# Editing a minibinder against phenylalanyl-tRNA synthetase subunit alpha

A phenylalanine on a β-strand marks this binding site, with other hydrophobic side chains nearby and an arginine and a lysine adding positive charge. The target is phenylalanyl-tRNA synthetase subunit alpha from Flavobacteriaceae, possibly just one domain of it, and the binder is a 65-residue minibinder.

Target sequence: MKKDIEIPKSEGVYIAIVLEYNTEFEFDDWNAYLINDLDTDLEMVFVVTEGYDADRRTSKIRHAMPIVPKKSYAKVELMMEDVFTLNNKFSVSYFAESKLYDKKYIFRQNTINKKALRDIPHMESKGILMK

Starting binder: QRYEIDGELSQAEALEIIKEKLKGQDKNKPVYFRFKDEDGETYYLKAEWNKDYNRWFPSEIEELQ

Co-folded model of the target and the binder:
């Protein structure tokens, strides 16, 4: 049983919910991104997304990204506005410099909105950042 | 090659097993995994070697045939 896996503290890797203009449909979309603010690549990146509140729980969506280069970002998924009334959990695991990291990011109910937009590292568009 | 991993595992535990099992695998063939997560949900991954990135690319698949 491997319950004793040592997980270093994850730093420099973030989740951001970013507001972007969709030129194809001519309206704004919200997209979840993983942000790599480290000076090293992330490898075998795995992100599991799930929404929940007191009464409901969405299906889990599992995303795998083979590499997220240093000082860059990768799209995780489009977020439909109907999930903003849920808690949105992102469970992120990756290897960096051959070490395994694992961190969970939770965007609480009703905290994803245009009034909370800020600059996001390595991106031109603004969003809600979770470090 | 197919690996059916016993027990309910955290995401981190699963990734460590994937990395271990992929060592020395034939890069010309996909490798398949069946895992069960901490909530008891079964899921399946297919890992394929990508020559351009010199990396294994895992992706989630449905259990079919």
């Amino acid at each position: 049983m491997k319950k004793d896996i040592e997980i270093p503290k994850s730093e420099g890797v973030y989740i951001a919910i970013v507001l972007e203009y969709n030129t194809e449909f001519e309206f704004d979309d919200w997209n979840a991104y993983l942000i790599n603010d480290l000076d090293t690549d992330l490898e075998m990146v795995f992100v599991v997304t799930e929404g929940y509140d007191a009464d409901r729980r969405t299906s889990k969506i599992r995303h795998a990204m083979p590499i997220v280069p240093k000082k860059s970002y990768a799209k995780v998924e489009l977020m439909m506005e109907d999930v903003f009334t849920l808690n949105n959990k992102f469970s992120v695991s990756y290897f960096a410099e051959s070490k395994l990291y694992d961190k969970k990011y939770i965007f609480r109910q009703n905290t994803i909105n245009k009034k909370a937009l800020r600059d996001i590292p390595h991106m031109e568009s603004k969003g809600i950042l979770m470090k | 090659q197919r690996y059916e991993i016993d027990g309910e595992l955290s995401q981190a535990e699963a990734l460590e097993i994937i990395k271990e099992k992929l060592k020395g695998q034939d890069k010309n063939k996909p490798v398949y995994f069946r895992f069960k997560d901490e909530d008891g949900e079964t899921y399946y991954l297919k890992a394929e070697w990508n020559k351009d990135y010199n990396r294994w690319f895992p992706s989630e698949i449905e259990e079919l045939q």

All structures and binding outcomes here are model predictions, and experiments might show otherwise.

The binder's helix lies against target F46, S93, F95 and L100, while several of its acidic residues face target K60 and R62. Each step edits the current lead, the best binder so far, beginning with the starting design.

## Step 1: E20P

Binder E20 sits in the helix without a lasting target contact. Should E20P count as an upgrade or a downgrade?

A predicted downgrade, so the starting design stays. The proline finds no partner either, although binder E16 now reaches target I5 and L100. Proline lacks a backbone amide hydrogen and probably unsettles the helix.

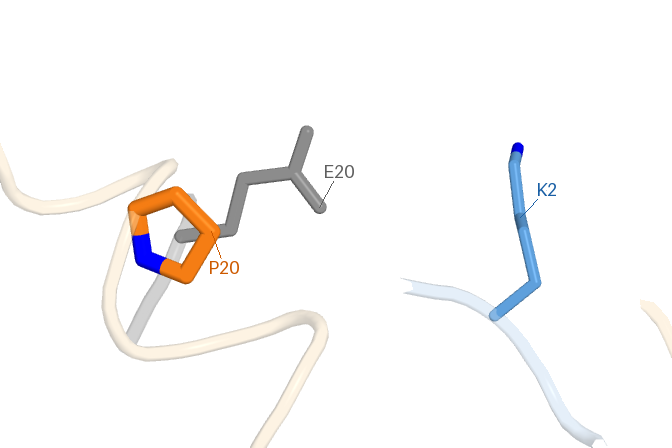
E20P near target K2, with the old side chain gray, the new one orange and target residues blue. In every panel, a dashed line is a polar contact in that particular model; the discussion ignores those that don't recur across predictions.

## Step 2: K21V/R55K/P58L

In the binder, helical K21 has no regular partner, while on the fourth strand R55 pairs with target E43 and P58 grazes target A64. How does K21V/R55K/P58L look for binding?

Unremarkable: predicted binding is about the same, and the edits are dropped. V21 stays out of contact, K55 keeps the salt bridge and meets target I67, and L58 brushes target M44 and A64. The edits may each be mild, or their effects may cancel.

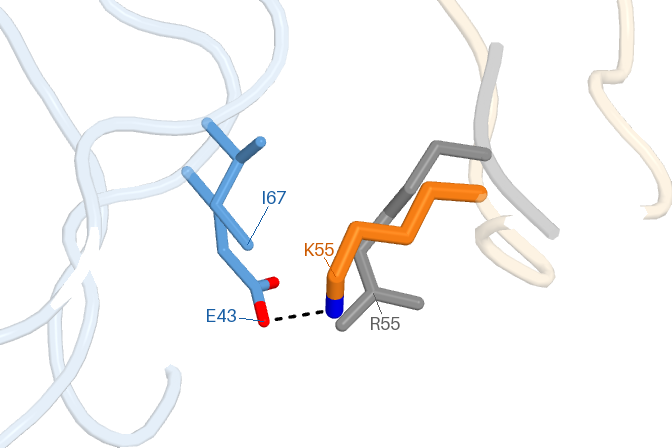
R55K beside target E43 and I67.

## Step 3: D39N/E41V/P58V

Binder loop residue D39 pairs with target K60 but lies near the like-charged target E50. On the binder's strands, E41 pairs with target R62 and P58 skims target A64. What is the binding outcome of D39N/E41V/P58V?

Severely impaired, by prediction. Both salt bridges vanish, V58 presses against target M44 and F46, and the binder shifts position. Lost charge pairing is a plausible cause, though the edits cannot be separated.

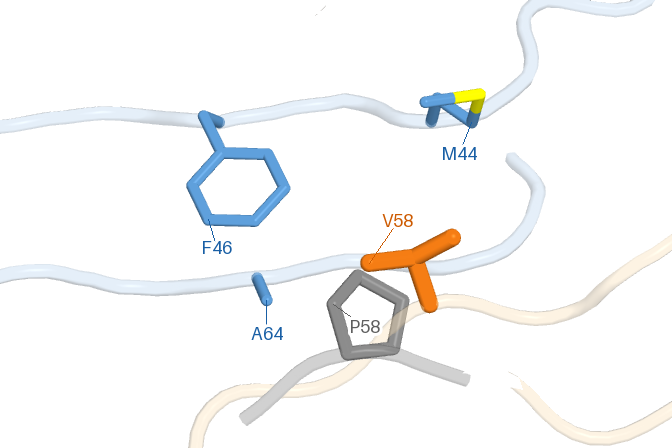
P58V with target M44, F46 and A64.

## Step 4: L15Q/E16M/Y43E

On the binder's helix, L15 nestles among target F46, S93, F95 and L100, and E16 just reaches target I5, F95 and L100. Binder Y43 leans on target R62. Is L15Q/E16M/Y43E expected to raise or lower affinity?

It is expected to lower it sharply. Q15 hydrogen-bonds to target S93 and the M44 backbone, M16 meets target I5 and L100, and the new glutamate pairs with target R62, which loses its bridge to binder E60. The new bonds may not repay the cost of placing a polar amide among hydrophobic groups.

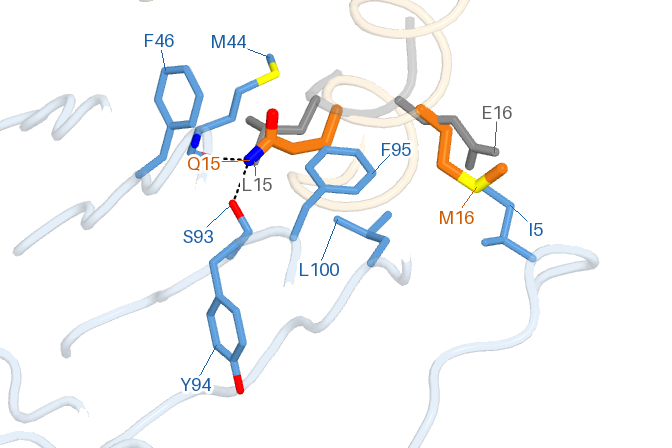
L15Q/E16M among target I5, M44, F46, S93, F95 and L100.

## Step 5: L15F/Y53F/R55E

Binder L15 occupies that pocket by target F46, loop residue Y53 rests on target I67, and R55 pairs with target E43. Does L15F/Y53F/R55E strengthen or weaken the binder's grip?

It greatly weakens the modelled grip. F15 trades target S93 and L100 for M44, F53 keeps the tyrosine's contact, and E55 puts a negative charge beside target E43. Repulsion and a poorly fitting ring could both contribute.

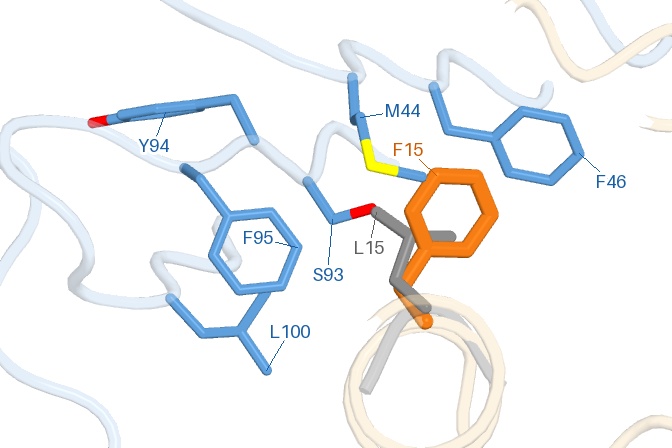
L15F among target M44, F46, S93, F95 and L100.

## Step 6: Y43W

Binder Y43, on the third strand, lies against target R62. Does Y43W change binding?

Yes, it is predicted to weaken it. The larger ring adds contacts with target F46 and V48, but binder D37 loses its salt bridges to target K60 and R62. The extra bulk seems to disturb charge pairing worth more than the added surface.

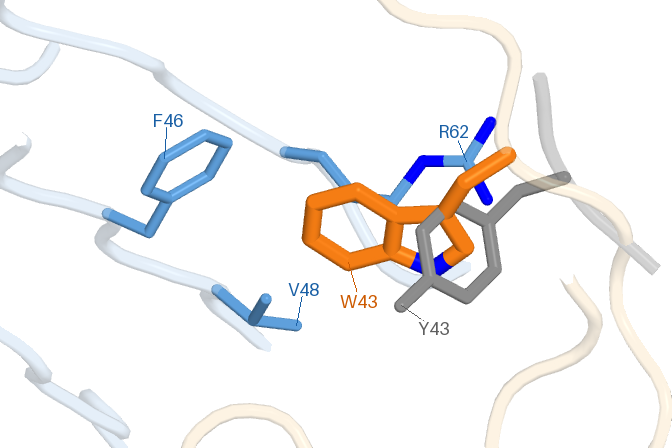
Y43W against target F46, V48 and R62.

## Step 7: E41Y

Binder E41, on the same strand, forms a salt bridge with target R62. Is E41Y a move up or down from the current lead?

A long way down, in the prediction. The tyrosine finds no stable contact, and binder D37 also lets go of target R62. Since this edit comes alone, it suggests that the glutamate helps hold the charged part of the interface together.

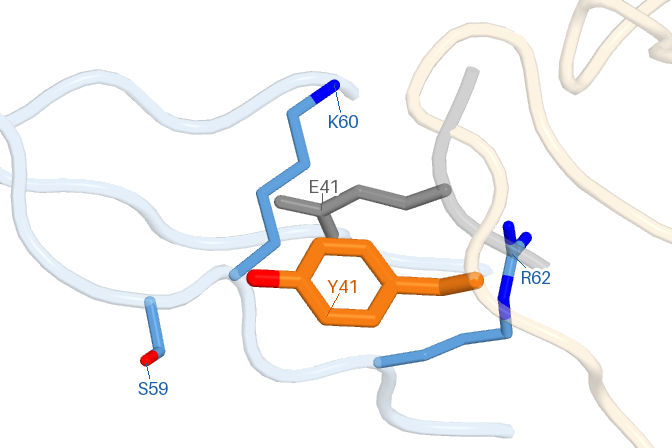
E41Y near target S59, K60 and R62.

## Step 8: L15I/K19E/E41V

Binder L15 fills the hydrophobic pocket, K19 lies along target F95 a helical turn later, and E41 pairs with target R62. How does binding look with L15I/K19E/E41V?

Very poor; computed binding deteriorates greatly. I15 keeps target F46 and F95 but misses S93 and L100, E19 still touches target F95, and V41 has no partner. Losing the acid at position 41 may explain much of this, as in step 7.

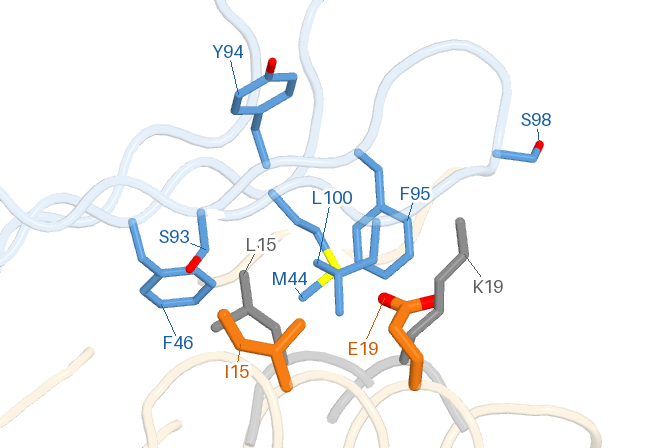
L15I/K19E with target F46, S93, F95, S98 and L100.

## Step 9: L15N/E16Q/R55W

Binder L15 sits in the pocket, E16 skirts its rim, and R55 bridges to target E43. How is the effect of L15N/E16Q/R55W best described?

As impaired binding in the model. N15 hydrogen-bonds to target S93, Q16 stays marginal, and W55 touches target E43 and I67 without a salt bridge. Binder Q11 loses its hydrogen bonds to target S93 and the backbone of F46 and S91, perhaps because the asparagine competes for the serine.

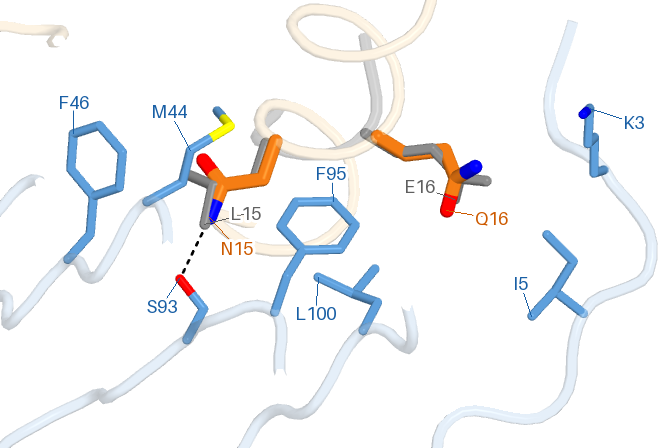
L15N/E16Q near target I5, F46, S93, F95 and L100.

## Step 10: P58L

Binder P58, on the fourth strand, only grazes target A64. Should P58L enhance or reduce affinity?

It is expected to enhance it, and this variant becomes the current lead. The leucine lightly touches target M44 and A64, and binder Q11 settles against target S91. Such small contact changes explain little; leucine may simply suit a strand better than proline does.

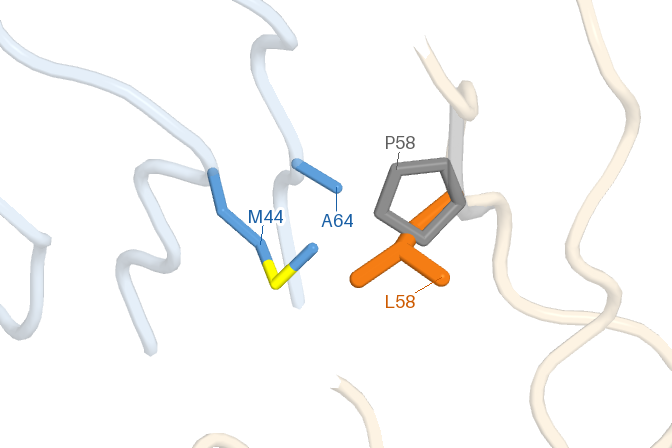
P58L beside target M44 and A64.

## Step 11: N28D

Binder N28 lies in a loop with no persistent target contact. Does N28D tighten or loosen the grip?

Neither: the predicted grip is essentially unchanged, and the edit is not kept. The aspartate is also out of contact, which probably explains why its charge matters so little.

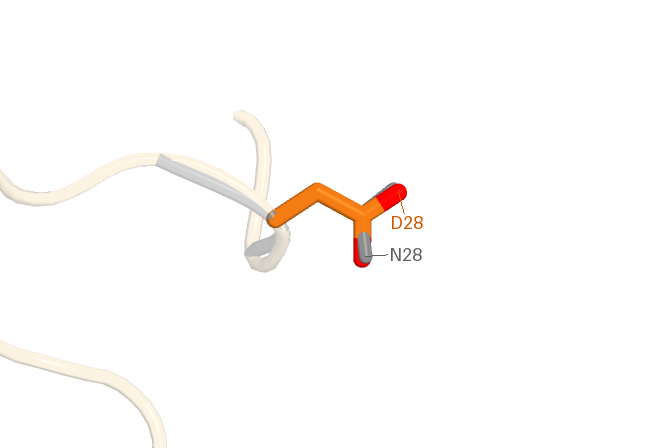
N28D, with no target residue near enough to draw.

## Step 12: L15P/E41F/R55E

In the current lead, L15 touches target F46, S93 and L100, E41 pairs with target R62, and R55 pairs with target E43 while touching I67. Does L15P/E41F/R55E affect binding?

Yes, predicted binding is far weaker. The model cannot place this variant reliably, so its contacts are unknown. A proline in the helix, a lost acid and a reversed charge could each do harm.

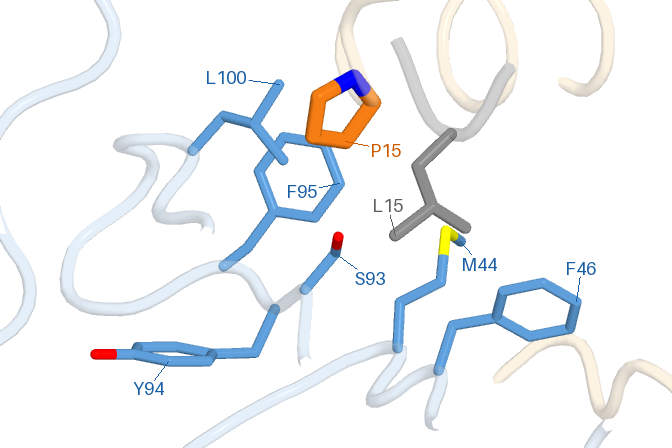
L15P overlaid on the current lead's pose, with target F46, S93, F95 and L100.

## Step 13: A12W/R55W/E60Q

On the binder's helix, A12 meets target L100 and D102; on its fourth strand, R55 and E60 pair with target E43 and R62 respectively. Is A12W/R55W/E60Q a downgrade or an upgrade?

A large predicted downgrade. W12 extends to target I5 and I7, while W55 and Q60 keep their neighbors but lose the salt bridges. Crowding at position 12 or the missing charges may outweigh the added contact.

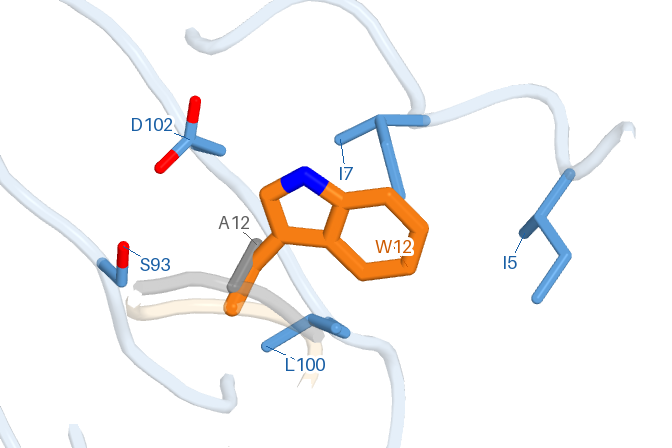
A12W among target I5, I7, L100 and D102.

## Step 14: E60A

Binder E60 rests against target R62 and pairs with its charge. How does E60A look by itself?

Uneventful, with computed binding about level, so the current lead stays. The alanine still touches target R62, and binder Y43 gains contact with target F46. This salt bridge appears dispensable, perhaps because binder D37 and E41 already serve the same arginine.

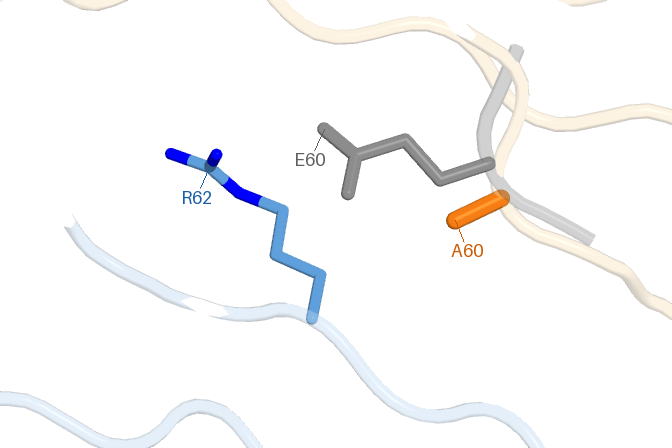
E60A beside target R62.

## Step 15: L15Y

Binder L15 fits between target F46, S93 and L100. What does L15Y do to binding?

It badly impairs predicted binding. The tyrosine keeps those neighbors, adds target M44 and F95, and hydrogen-bonds to the M44 backbone, while binder A12 loses target L100. The contacts alone do not explain the drop. The pocket may favor leucine's shape and accept a large, polar-tipped ring only with strain.

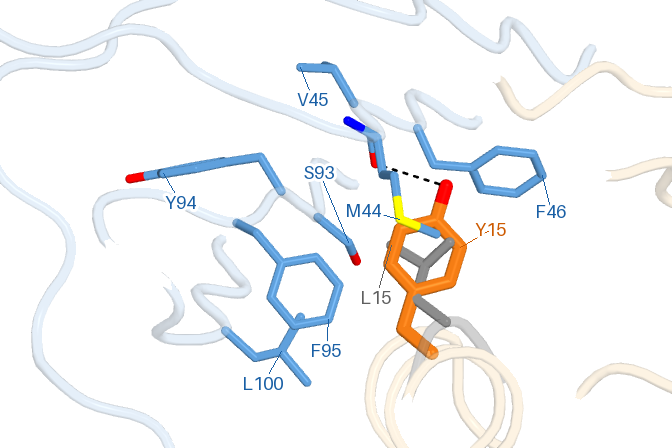
L15Y among target M44, F46, S93, F95 and L100.

## Step 16: K19L/K21A/G24D

Binder K19 lies along target F95, whereas K21 in the helix and G24 in a loop have no regular partners. Is K19L/K21A/G24D likely to increase or decrease affinity?

A steep decrease is expected. L19 still meets target F95, and A21 and D24 remain out of contact. Target L100 now touches binder E16 in place of L15. These changes seem too modest to explain the result; replacing a flexible loop glycine might also strain the fold.

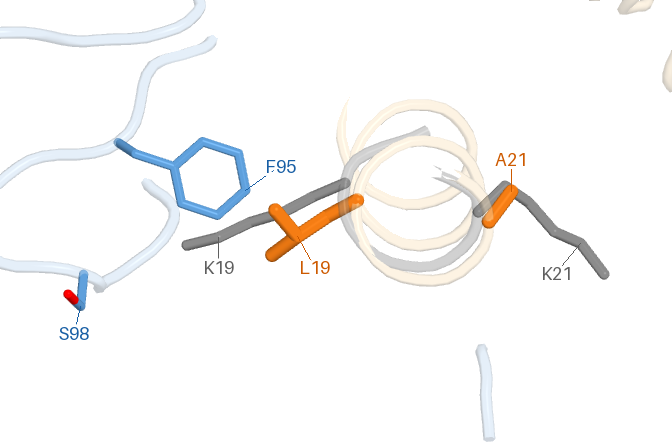
K19L/K21A with target F95 and S98.

## Step 17: A47V/R55K/E60A

Binder A47, on the third strand, makes no lasting contact. R55 engages target E43 and I67, and E60 pairs with target R62. Does A47V/R55K/E60A weaken or strengthen the binder's hold?

It strengthens the predicted hold, and all three edits join the current lead. V47 brushes target M44, K55 preserves the salt bridge, and A60 skims target R62 and A64. Binder Y43, F57 and L58 settle against target F46, I67 and A64 respectively. The sheet may be seating more closely, though no single edit can take the credit.

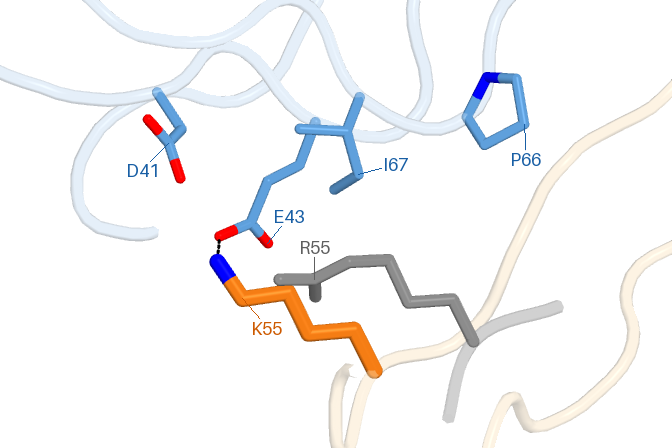
R55K near target D41, E43, P66 and I67.

## Step 18: A12K/K19L/L58M

Binder A12 now touches target D102, K19 lies on target F95 and hydrogen-bonds to the S98 backbone, and L58 rests on target M44 and A64. Does A12K/K19L/L58M alter binding?

Yes, modelled binding weakens, and the edits are dropped. K12 gains target L100 and a backbone hydrogen bond with D102. L19 reaches target L100 but loses the bond to S98, and M58 exchanges target A64 for F46. Binder L15 slips off target F46 and S93, which may be the costly change.

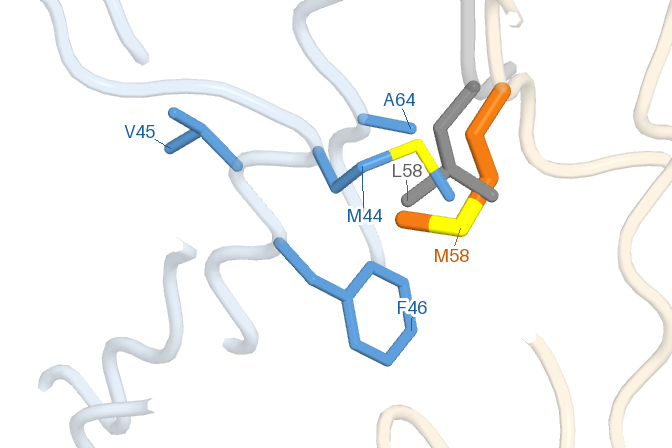
L58M with target M44, V45, F46 and A64.

## Which design comes out ahead?

The best is the design from step 17, carrying A47V/R55K/P58L/E60A. It is predicted to bind far better than the starting design, and its interface is modelled with confidence.

Final binder: QRYEIDGELSQAEALEIIKEKLKGQDKNKPVYFRFKDEDGETYYLKVEWNKDYNKWFLSAIEELQ

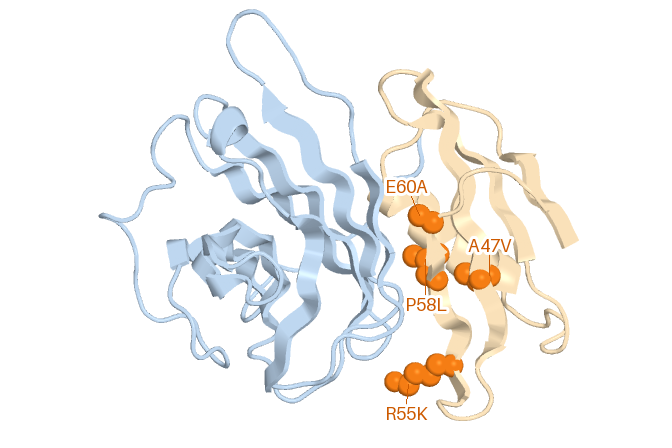
The final complex, with the target pale blue, the binder pale orange and the side chains of A47V/R55K/P58L/E60A as orange spheres.

## What does this target want from a binder?

The predictions favor leucine at binder position 15, seated among target F46, S93, F95 and L100. Every variant replacing it fares worse, although only tyrosine is tried alone. Nearby, binder Q11 supplies hydrogen bonds to target S93 and the strand backbone, but no edit tests it directly.

Around target K60 and R62, the predictions favor acids, most clearly binder E41 and probably D37, with tyrosine preferred over tryptophan at binder position 43. Position 60 can be alanine. A positive side chain at 55, facing target E43, and lysine at 19 also look worth keeping, on evidence from combined edits. Near target M44 and A64, leucine at 58 improves on proline, and valine at 47 belongs to a favorable combination.

The predictions argue against proline in the helix, polar or aromatic replacements for L15, and added bulk that displaces the salt bridges to target K60 and R62, even when it brings more contact.